# Designing a minibinder for an EthD domain-containing protein

The target, an EthD domain-containing protein from Alphaproteobacteria: MIKRITLLRRKEDISDAAFRKHWAEPHAEIAKGFEGMEGYNQNRVDAIFWQTGEIPFHVDGIVELWFASQETVDRNAVSETTKALIADEPRFLAGLTGLTVGEAEMNRPMDPTGKLMVLACTRDVEGLRNAIEAALSGADHGLHRHCVIEPLAPGFTRELLWSEPTPPNMAVTVRIAADGANDIAVSRGSGLHDAFASHSDAATAYVIDELRIV

The starting binder, 72 residues long: MKTQKEVFELASERLGEDEVNRNRDDWEAVLKKPRYIAILSTALQSAETEEDLIQVAGLLALYLRIMERAAQ

Predicted starting complex, target first:
């Protein structure tokens, strides 16, 4: 499957509750018109868990989309569904930045879990990846089975919306077990936190409220 | 181990009464769980920087989502 990550900035004049409601209801109904969409997560940002460096981007929501193929992505880009989404976006968004993961599996566990998403800017994507993998190999509680490392490439922008001029180029999703046993392994001062601090110019870990649309 | 009341009082001291009162229902819900009492007590006692205190607020948000997911 082809995975896309899109960063959202809320309109300043609406509440977080109004932003989440419009995104989950009228906007999501339009997005369900996508051809060959295999998965759709709305990741609402509840809190910053930690930051390192000066963060050059602002994120109120993170879209995760999985499509059957690149051909499906290309057809959707010019579809009536995308035209309707473009028309709806200014009603609740100030900004949108489309990013590409590429080939990816869905990471959607059935068990109740906490979710963190780390977005980072790095000048050495492979160095950061290797440092994250080393930190995960040293962690107790099987953290490597609950962590997904996804380099990000530029995707698309919207002419009428703000686009982050310095977007993240790495996303890392971490699932926190229901008993919280691996929360220390991802906290400030952990090997994971230190990997980001040492190998990125900026990184933010977000506490996520995940909504699965599809 | 500290009690729910003792951790609530420690949070009010370290994060501020106004901050904790704005999220009072959230604190009360999370502090019903003995494991979260233990973790939040340790995190509040060991916090030395503003970044440490920001993470304590993040732990509250994280545990609320875990509890919400478990109830679904």
């Amino acid at each position: 499957m082809i995975k896309r990550i899109t960063l959202l900035r809320r309109k300043e004049d609406i509440s977080d509750a109004a932003f989440r409601k419009h995104w989950a209801e009228p906007h999501a109904e339009i997005a369900k018109g996508f051809e060959g969409m295999e998965g759709y997560n709305q990741n609402r940002v509840d809190a910053i868990f930690w930051q390192t460096g000066e963060i050059p981007f602002h994120v109120d929501g993170i879209v995760e989309l999985w499509f059957a193929s690149q051909e499906t992505v290309d057809r959707n880009a010019v579809s009536e569904t995308t035209k309707a989404l473009i028309a709806d976006e200014p009603r609740f968004l100030a900004g949108l930045t489309g990013l590409t993961v590429g080939e990816a599996e869905m990471n959607r566990p059935m068990d109740p879990t906490g979710k963190l998403m780390v977005l980072a800017c790095t000048r050495d994507v492979e160095g950061l990846r290797n440092a994250i993998e080393a930190a995960l190999s040293g962690a107790d509680h099987g953290l490597h089975r609950h962590c997904v490392i996804e380099p990000l490439a530029p995707g698309f922008t919207r002419e009428l919306l703000w686009s982050e001029p310095t977007p993240p180029n790495m996303a890392v999703t971490v699932r926190i077990a229901a008993d919280g046993a691996n929360d220390i392994a991802v906290s400030r001062g952990s090997g994971l936190h230190d990997a980001f601090a040492s190998h990125s110019d900026a990184a933010t870990a977000y506490v996520i409220d995940e909504l699965r649309i599809v | 181990m500290k009690t729910q009341k003792e951790v609530f009082e420690l949070a009010s001291e370290r994060l501020g009464e106004d901050e904790v009162n704005r999220n009072r229902d959230d604190w009360e819900a999370v502090l019903k769980k003995p494991r979260y009492i233990a973790i939040l007590s340790t995190a509040l006692q060991s916090a030395e920087t503003e970044e440490d205190l920001i993470q304590v607020a993040g732990l509250l948000a994280l545990y609320l989502r875990i509890m919400e997911r478990a109830a679904q």

The binder's fourth helix lay across the target's strands and loops. At one end, its Glu51, Asp52, Gln55 and Leu59 met the target around Phe49 and Arg188. Its Ala61, Leu62 and Ile66 covered a largely nonpolar patch formed by target Gly114, Ile176, Ala178 and Val207, while its Arg65 and Arg69 reached acidic groups. From the third helix, binder Arg35 hydrogen-bonded to the backbone of target Asp179.

All structures and binding outcomes here came from computation, and none was measured. Each candidate was made by editing the incumbent, the best binder up to that point, and was compared with it.

## The fourth helix, from Arg188 to Pro112 on the target

The first candidate had aspartate in place of Glu51, glutamate in place of Gln55 and asparagine in place of Arg65. Its predicted binding was weaker. Asp51 still touched target Arg188, and Glu55 added a hydrogen bond to target Ser187 while losing its packing on Arg188. Asn65 formed hydrogen bonds but gave up salt bridges to target Asp46 and Asp209, plausibly the greater cost.

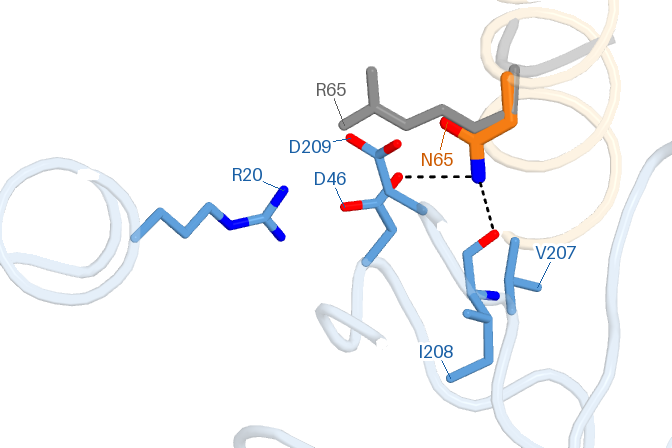
Asparagine in place of Arg65 near target Arg20, Asp46 and Asp209, with the old side chain gray, the new one orange and target residues blue. Only one of the repeated predictions is pictured each time, with dashes for its possible hydrogen bonds; the text counts only contacts that most of the models share.

Lysine in place of Asn23, together with methionine in place of Ala70, was superior by the score. Position 23, on the second helix, had no lasting target contact with either side chain. Ala70 had only grazed target Pro112, whereas the longer, flexible methionine packed against both Pro112 and Ala178. That added nonpolar contact was the likelier source of the gain, though neither edit was tested alone. Both passed into the new incumbent.

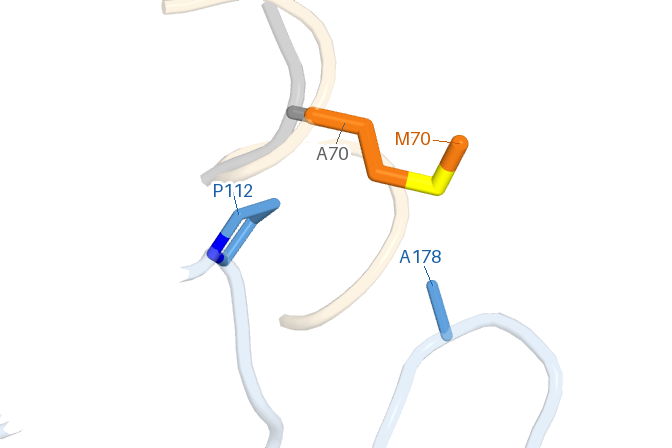
Methionine in place of Ala70, with target Pro112 and Ala178.

The next candidate combined lysine in place of Ser46, glutamate in place of Gln55 and methionine in place of Ala61. Predicted binding was far weaker, and the complex could not be modelled with confidence. Binder Ser46 had made no regular target contact, Gln55 had lain against target Phe49, Ser187 and Arg188, and Ala61 against Val207. These contacts did not reveal which edit mattered.

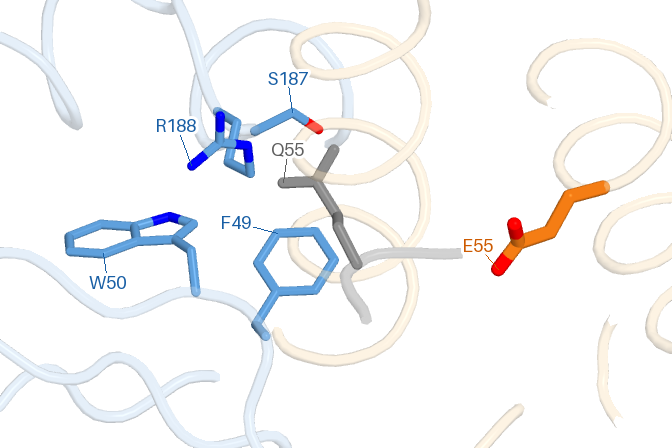
Glutamate in place of Gln55, overlaid on the incumbent's pose, with target Phe49, Ser187 and Arg188.

Glutamate in place of Arg65 and isoleucine in place of Met70 were expected to reduce affinity greatly. No reliable pose emerged. The charge reversal would have set a carboxylate beside target Asp46 and Asp209, probably turning attraction into repulsion. The shorter, branched isoleucine may also have lacked methionine's reach toward target Pro112 and Ala178.

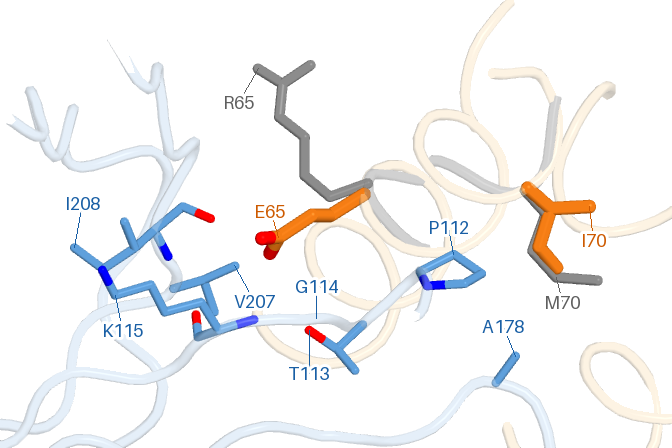
Glutamate in place of Arg65 and isoleucine in place of Met70, overlaid on the incumbent's pose, with target Pro112, Ala178 and Val207.

With isoleucine in place of Leu59 and histidine in place of Arg69, the candidate was far inferior by the score. Ile59 kept the contact with target Phe49. His69 still rested on target Pro112, but exchanged a salt bridge to Asp209 and a hydrogen bond to the Glu210 backbone for one to the Thr113 backbone. Shorter and mostly neutral, histidine seemed poorly suited to this acidic edge.

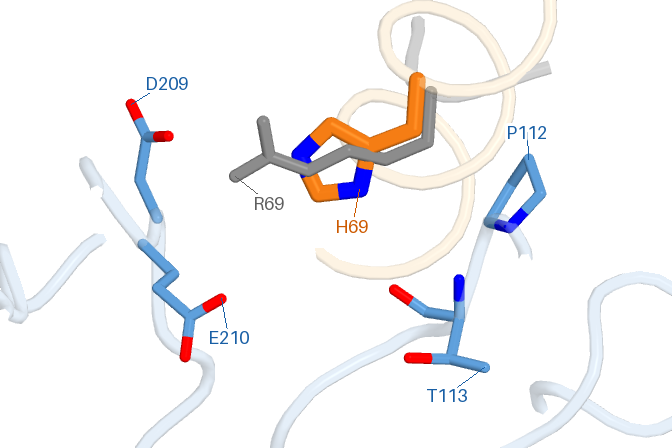
Histidine in place of Arg69, with target Pro112, Thr113, Asp209 and Glu210.

## The target's Asp179 loop and nonpolar patch

Another candidate carried arginine in place of Ile39, tyrosine in place of Gln55 and glutamine in place of Arg65. Predicted binding was much weaker, with no dependable placement of the binder. Ile39 had merely brushed target Asp183. Tyrosine brought a bulky ring to the position beside target Phe49 and Arg188, and neutral glutamine could not reproduce Arg65's salt bridges. Either might have contributed.

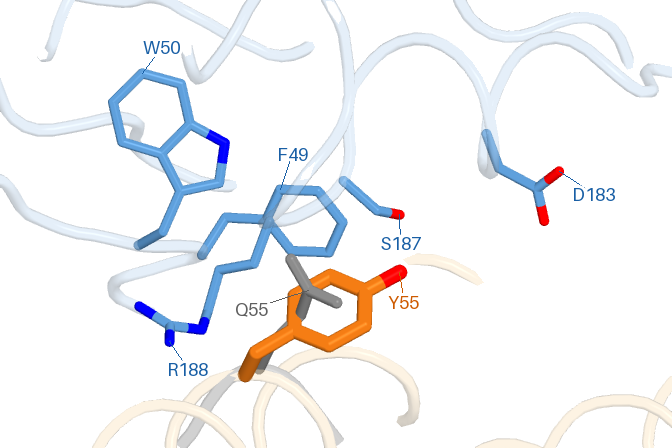
Tyrosine in place of Gln55, overlaid on the incumbent's pose, with target Phe49, Ser187 and Arg188.

Histidine in place of Arg35, paired with proline in place of Asp52, was expected to reduce affinity. His35 preserved the hydrogen bond to the target's Asp179 backbone and added packing there, and binder Tyr63 gained packing on target Asp183. Pro52, however, lost the salt bridge to target Arg188 and made no lasting contact. That loss, perhaps with proline's effect on the helix, offered the simpler explanation.

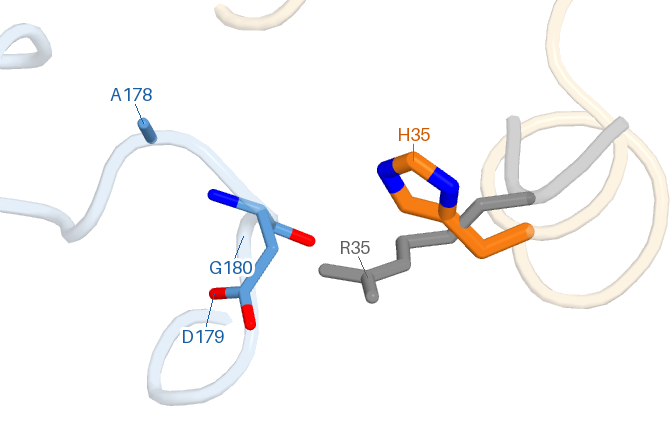
Histidine in place of Arg35, with target Ala178, Asp179 and Gly180.

Glutamate in place of Leu62, serine in place of Arg65 and valine in place of Ile66 made predicted binding far weaker. The binder's position became uncertain. Leu62 had covered target Gly114, Ile176 and Val207, a poor setting for a charge that would have to shed its water. Valine offered less bulk to the same patch, and serine removed two salt bridges, so all three edits were suspect.

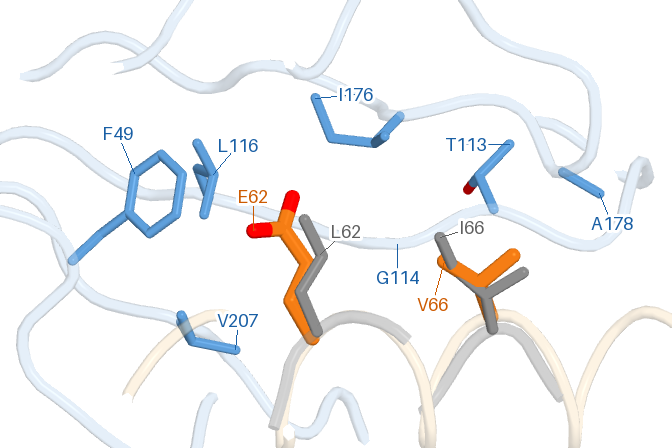
Valine in place of Ile66 and glutamate in place of Leu62, overlaid on the incumbent's pose, with target Gly114, Ile176, Ala178 and Val207.

A candidate with tryptophan in place of Ile54, leucine in place of Gln55 and tyrosine in place of Ile66 was inferior by the score. Trp54 packed on the target's Gln51 instead of its Ile48, and Leu55 kept only target Phe49, losing the hydrogen bond to the Arg188 backbone. Tyr66 shifted from target Gly114 and Ile176 toward Pro112, Thr113 and Ala177. Binder Tyr36, Leu62 and Tyr63 gained contacts with target Ala178, but Met70 lost its own, and Arg69 lost its salt bridge. The new contacts apparently did not compensate.

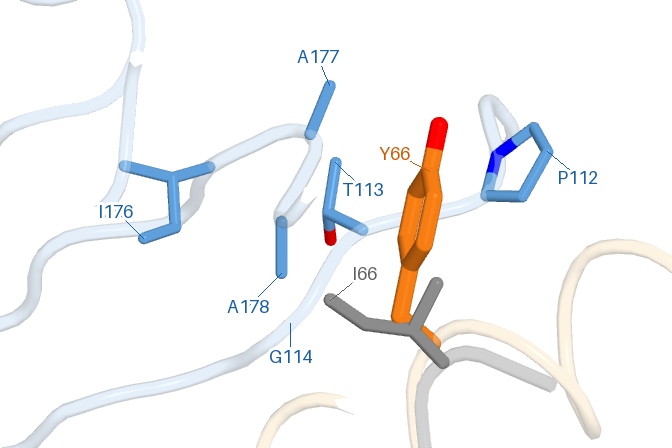
Tyrosine in place of Ile66, with target Pro112, Thr113, Ile176 and Ala178.

## The charged margins around target Asp209 and Arg188

Tyrosine in place of Arg65 and asparagine in place of Arg69 were expected to reduce affinity sharply, and gave no trustworthy pose. Both arginines had paired with target Asp209, and Arg65 with Asp46 as well. The replacements could donate hydrogen bonds but had no positive charge, which probably left this acidic region without a partner.

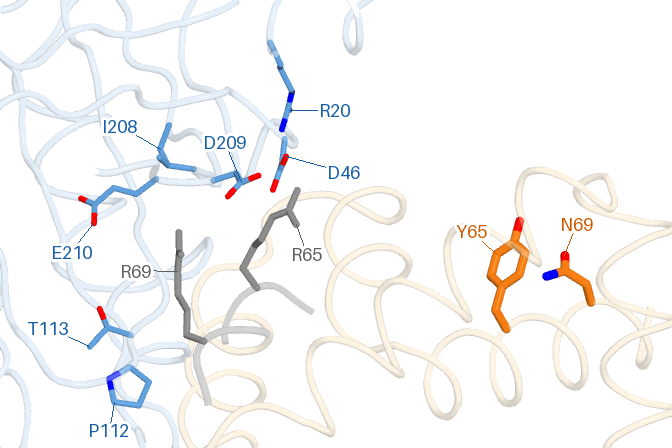
Tyrosine in place of Arg65 and asparagine in place of Arg69, overlaid on the incumbent's pose, with target Asp46, Asp209 and Glu210.

Next came tyrosine in place of Arg35, leucine in place of Asp52 and alanine in place of Gly58. Predicted binding was weaker. Ala58 gained packing on target Phe49, but Tyr35 traded its hydrogen bond to target Asp179 for simple contact, and Leu52 did likewise with the salt bridge to Arg188. Binder Arg69 moved from target Asp209 to Glu210, near the like-charged Arg175. Packing seemed an inadequate substitute for the polar interactions.

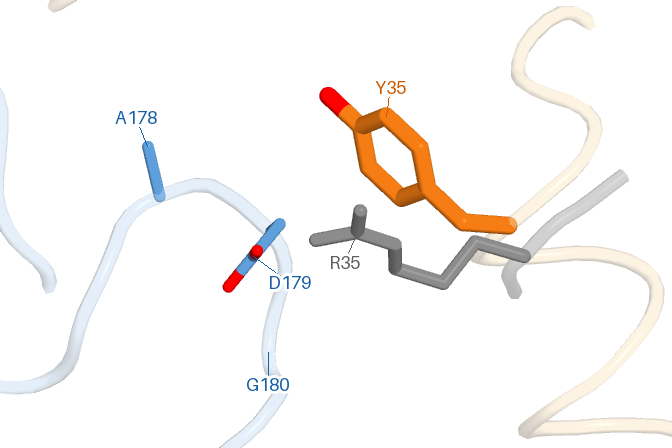
Tyrosine in place of Arg35, with target Ala178, Asp179 and Gly180.

Asparagine in place of Arg35, tryptophan in place of Gln55 and phenylalanine in place of Arg69 left the candidate far inferior by the score. No convincing complex was modelled. All three original side chains had hydrogen-bonded to the target's backbone, at Asp179, Arg188 and Glu210 respectively. Asparagine may have been too short, tryptophan too bulky and phenylalanine too nonpolar, but their effects could not be separated.

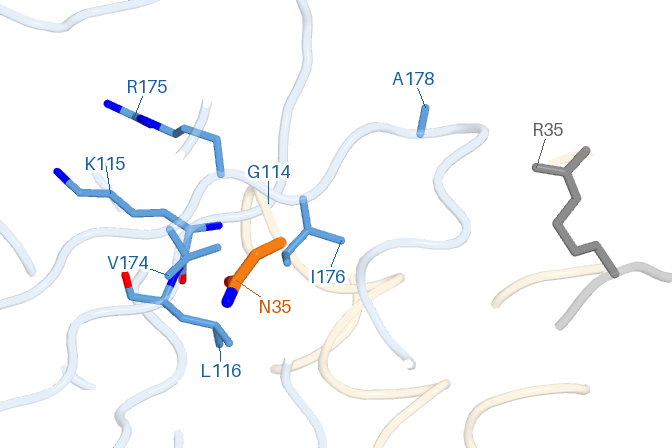
Asparagine in place of Arg35, overlaid on the incumbent's pose, with target Arg175, Ile176 and Ala178.

With alanine in place of Leu60 and valine in place of Ala61, predicted binding was about the same. Position 60 stayed clear of the target, while Val61 kept target Val207 and reached Asp46. Elsewhere, binder Tyr36 gained a hydrogen bond to the target's Ala178 backbone, Met70 lost contact with that residue, and Ile66 exchanged target Ile176 for Thr113. Gains and losses may have cancelled, and the incumbent stayed.

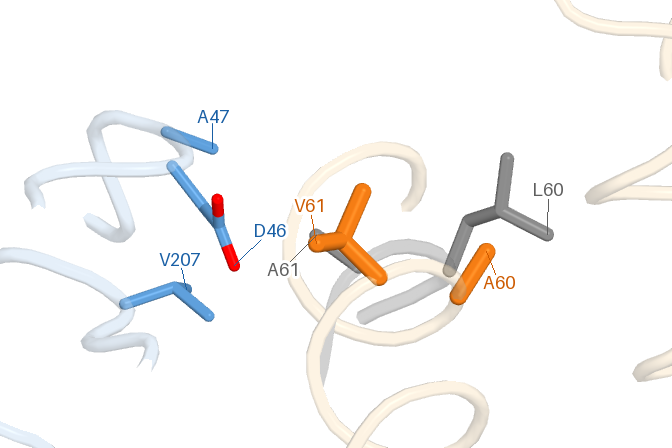
Valine in place of Ala61 and alanine in place of Leu60, with target Asp46, Ala47 and Val207.

Aspartate in place of Glu51, tyrosine in place of Arg65 and isoleucine in place of Arg69 were expected to reduce affinity severely. The binding arrangement was unresolved. The edit beside target Arg188 conserved charge, whereas the other two again removed both positive groups facing target Asp209, making them the more probable cause.

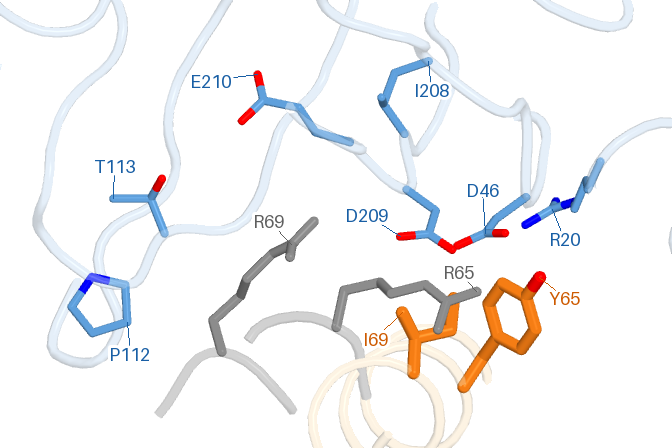
Tyrosine in place of Arg65 and isoleucine in place of Arg69, overlaid on the incumbent's pose, with target Asp46, Asp209 and Glu210.

## The target's Phe49 strand and Ala178 loop

Glutamate in place of Gln55, arginine in place of Ala57 and methionine in place of Ala61 were together expected to enhance affinity. Glu55 retained glutamine's contacts and added a hydrogen bond to target Ser187, with its negative charge near Arg188. Met61 packed on target Asp46 instead of Val207, and Arg57 made no lasting target contact. Binder Tyr36 gained a hydrogen bond to the target's Ala178 backbone, although Met70 left Ala178 and Arg69 lost its bridge to Asp209. This became the incumbent.

The same Glu55 and Met61 had fared far worse alongside binder Lys46 and without Arg57. The difference therefore lay at position 46, position 57 or both, for reasons the contacts did not show.

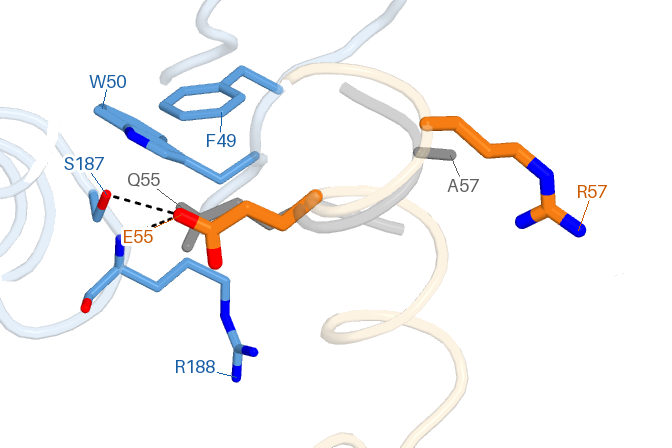
Glutamate in place of Gln55 and arginine in place of Ala57, with target Phe49, Ser187 and Arg188.

Glutamate in place of Ala29, phenylalanine in place of Tyr36 and threonine in place of Ile39 came out about level by the score. Position 29 remained off the interface, and position 39 still only skimmed target Asp183. Lacking a hydroxyl, Phe36 lost the hydrogen bond to target Ala178, perhaps offset by new packing of binder Tyr63 on Asp183 and Met70 on Ala178. The edits were not kept.

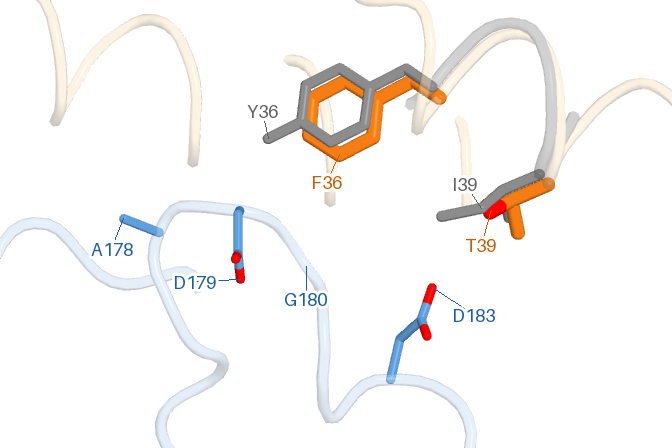
Phenylalanine in place of Tyr36 and threonine in place of Ile39, with target Ala178, Asp179 and Asp183.

For leucine in place of Ile54, aspartate in place of Gly58 and glutamine in place of Leu59, predicted binding was far weaker. The binder could not be placed reliably. Ile54 had rested on target Ile48 and Leu59 on Phe49, with Gly58 lightly touching Ala47, Phe49 and Val207. Introducing a charge and a polar amide against this nonpolar surface was probably unfavorable.

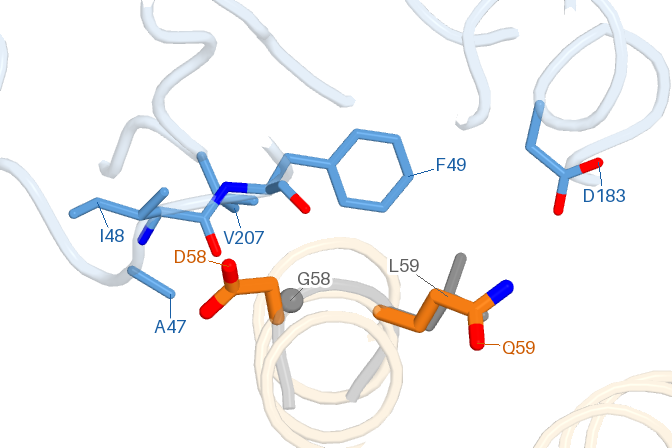
Glutamine in place of Leu59 and aspartate in place of Gly58, overlaid on the incumbent's pose, with target Ile48, Phe49 and Val207.

Isoleucine in place of Phe8, with phenylalanine in place of Tyr36, left expected affinity essentially unchanged. Position 8, on the first helix, had no sustained target contact before or after. Phe36 again lost the hydrogen bond and only grazed target Ala178 and Asp179, suggesting that the bond contributed little. The incumbent was retained.

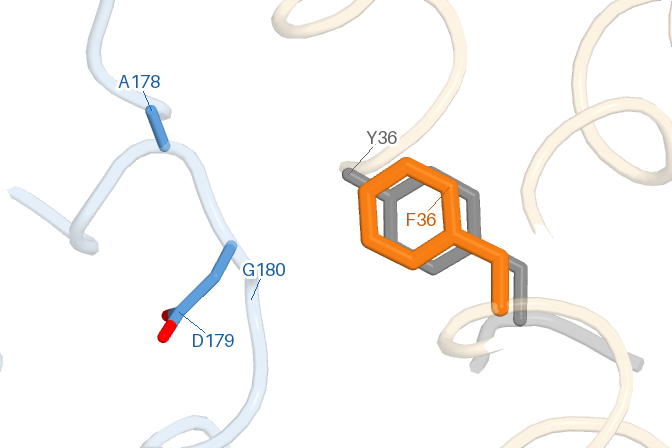
Phenylalanine in place of Tyr36, with target Ala178, Asp179 and Gly180.

## The interface as a whole

The best design carried Lys23, Glu55, Arg57, Met61 and Met70. It was superior to the start by the score, and its interface was modelled with confidence.

Its sequence: MKTQKEVFELASERLGEDEVNRKRDDWEAVLKKPRYIAILSTALQSAETEEDLIEVRGLLMLYLRIMERMAQ

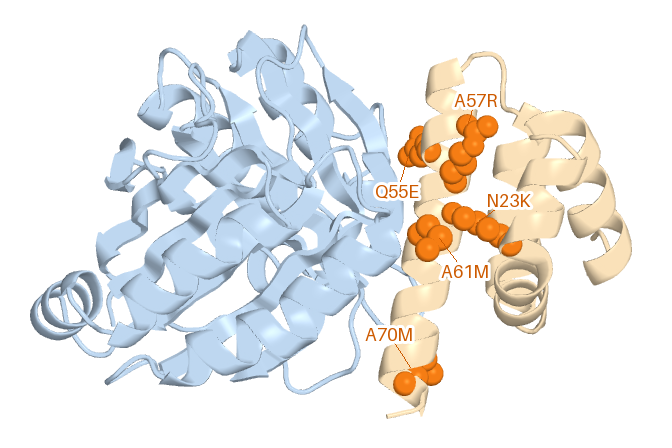
The final complex, with the target pale blue, the binder pale orange and side chains that differ from the start as orange spheres.

The predictions favored a fourth helix with a nonpolar middle and oppositely charged ends. In the middle, binder Ile54 and Leu59 met target Ile48 and Phe49, while Leu62 and Ile66 covered Gly114, Ile176, Ala178 and Val207. Aliphatic side chains suited these positions, and candidates that put a charge at 58 or 62 fared very poorly. Methionines at binder 61 and 70 extended the packing to target Asp46 and Pro112.

Near target Arg188, the predictions favored acidic binder residues: Asp52 for a salt bridge and Glu55 for hydrogen bonds. At the other end they favored Arg65, pairing with target Asp46 and Asp209, and Arg69, which finally paired with Glu210. Every candidate that replaced Asp52, Arg65 or Arg69 lost ground, as did those with leucine or an aromatic ring at 55, although these edits always came with others. From the third helix, binder Arg35 kept its hold on the target's Asp179 backbone, while Tyr36's hydroxyl appeared dispensable. Above all, the predictions argued against removing the binder's two arginines at the target's acidic edge or burying charge against its nonpolar surface.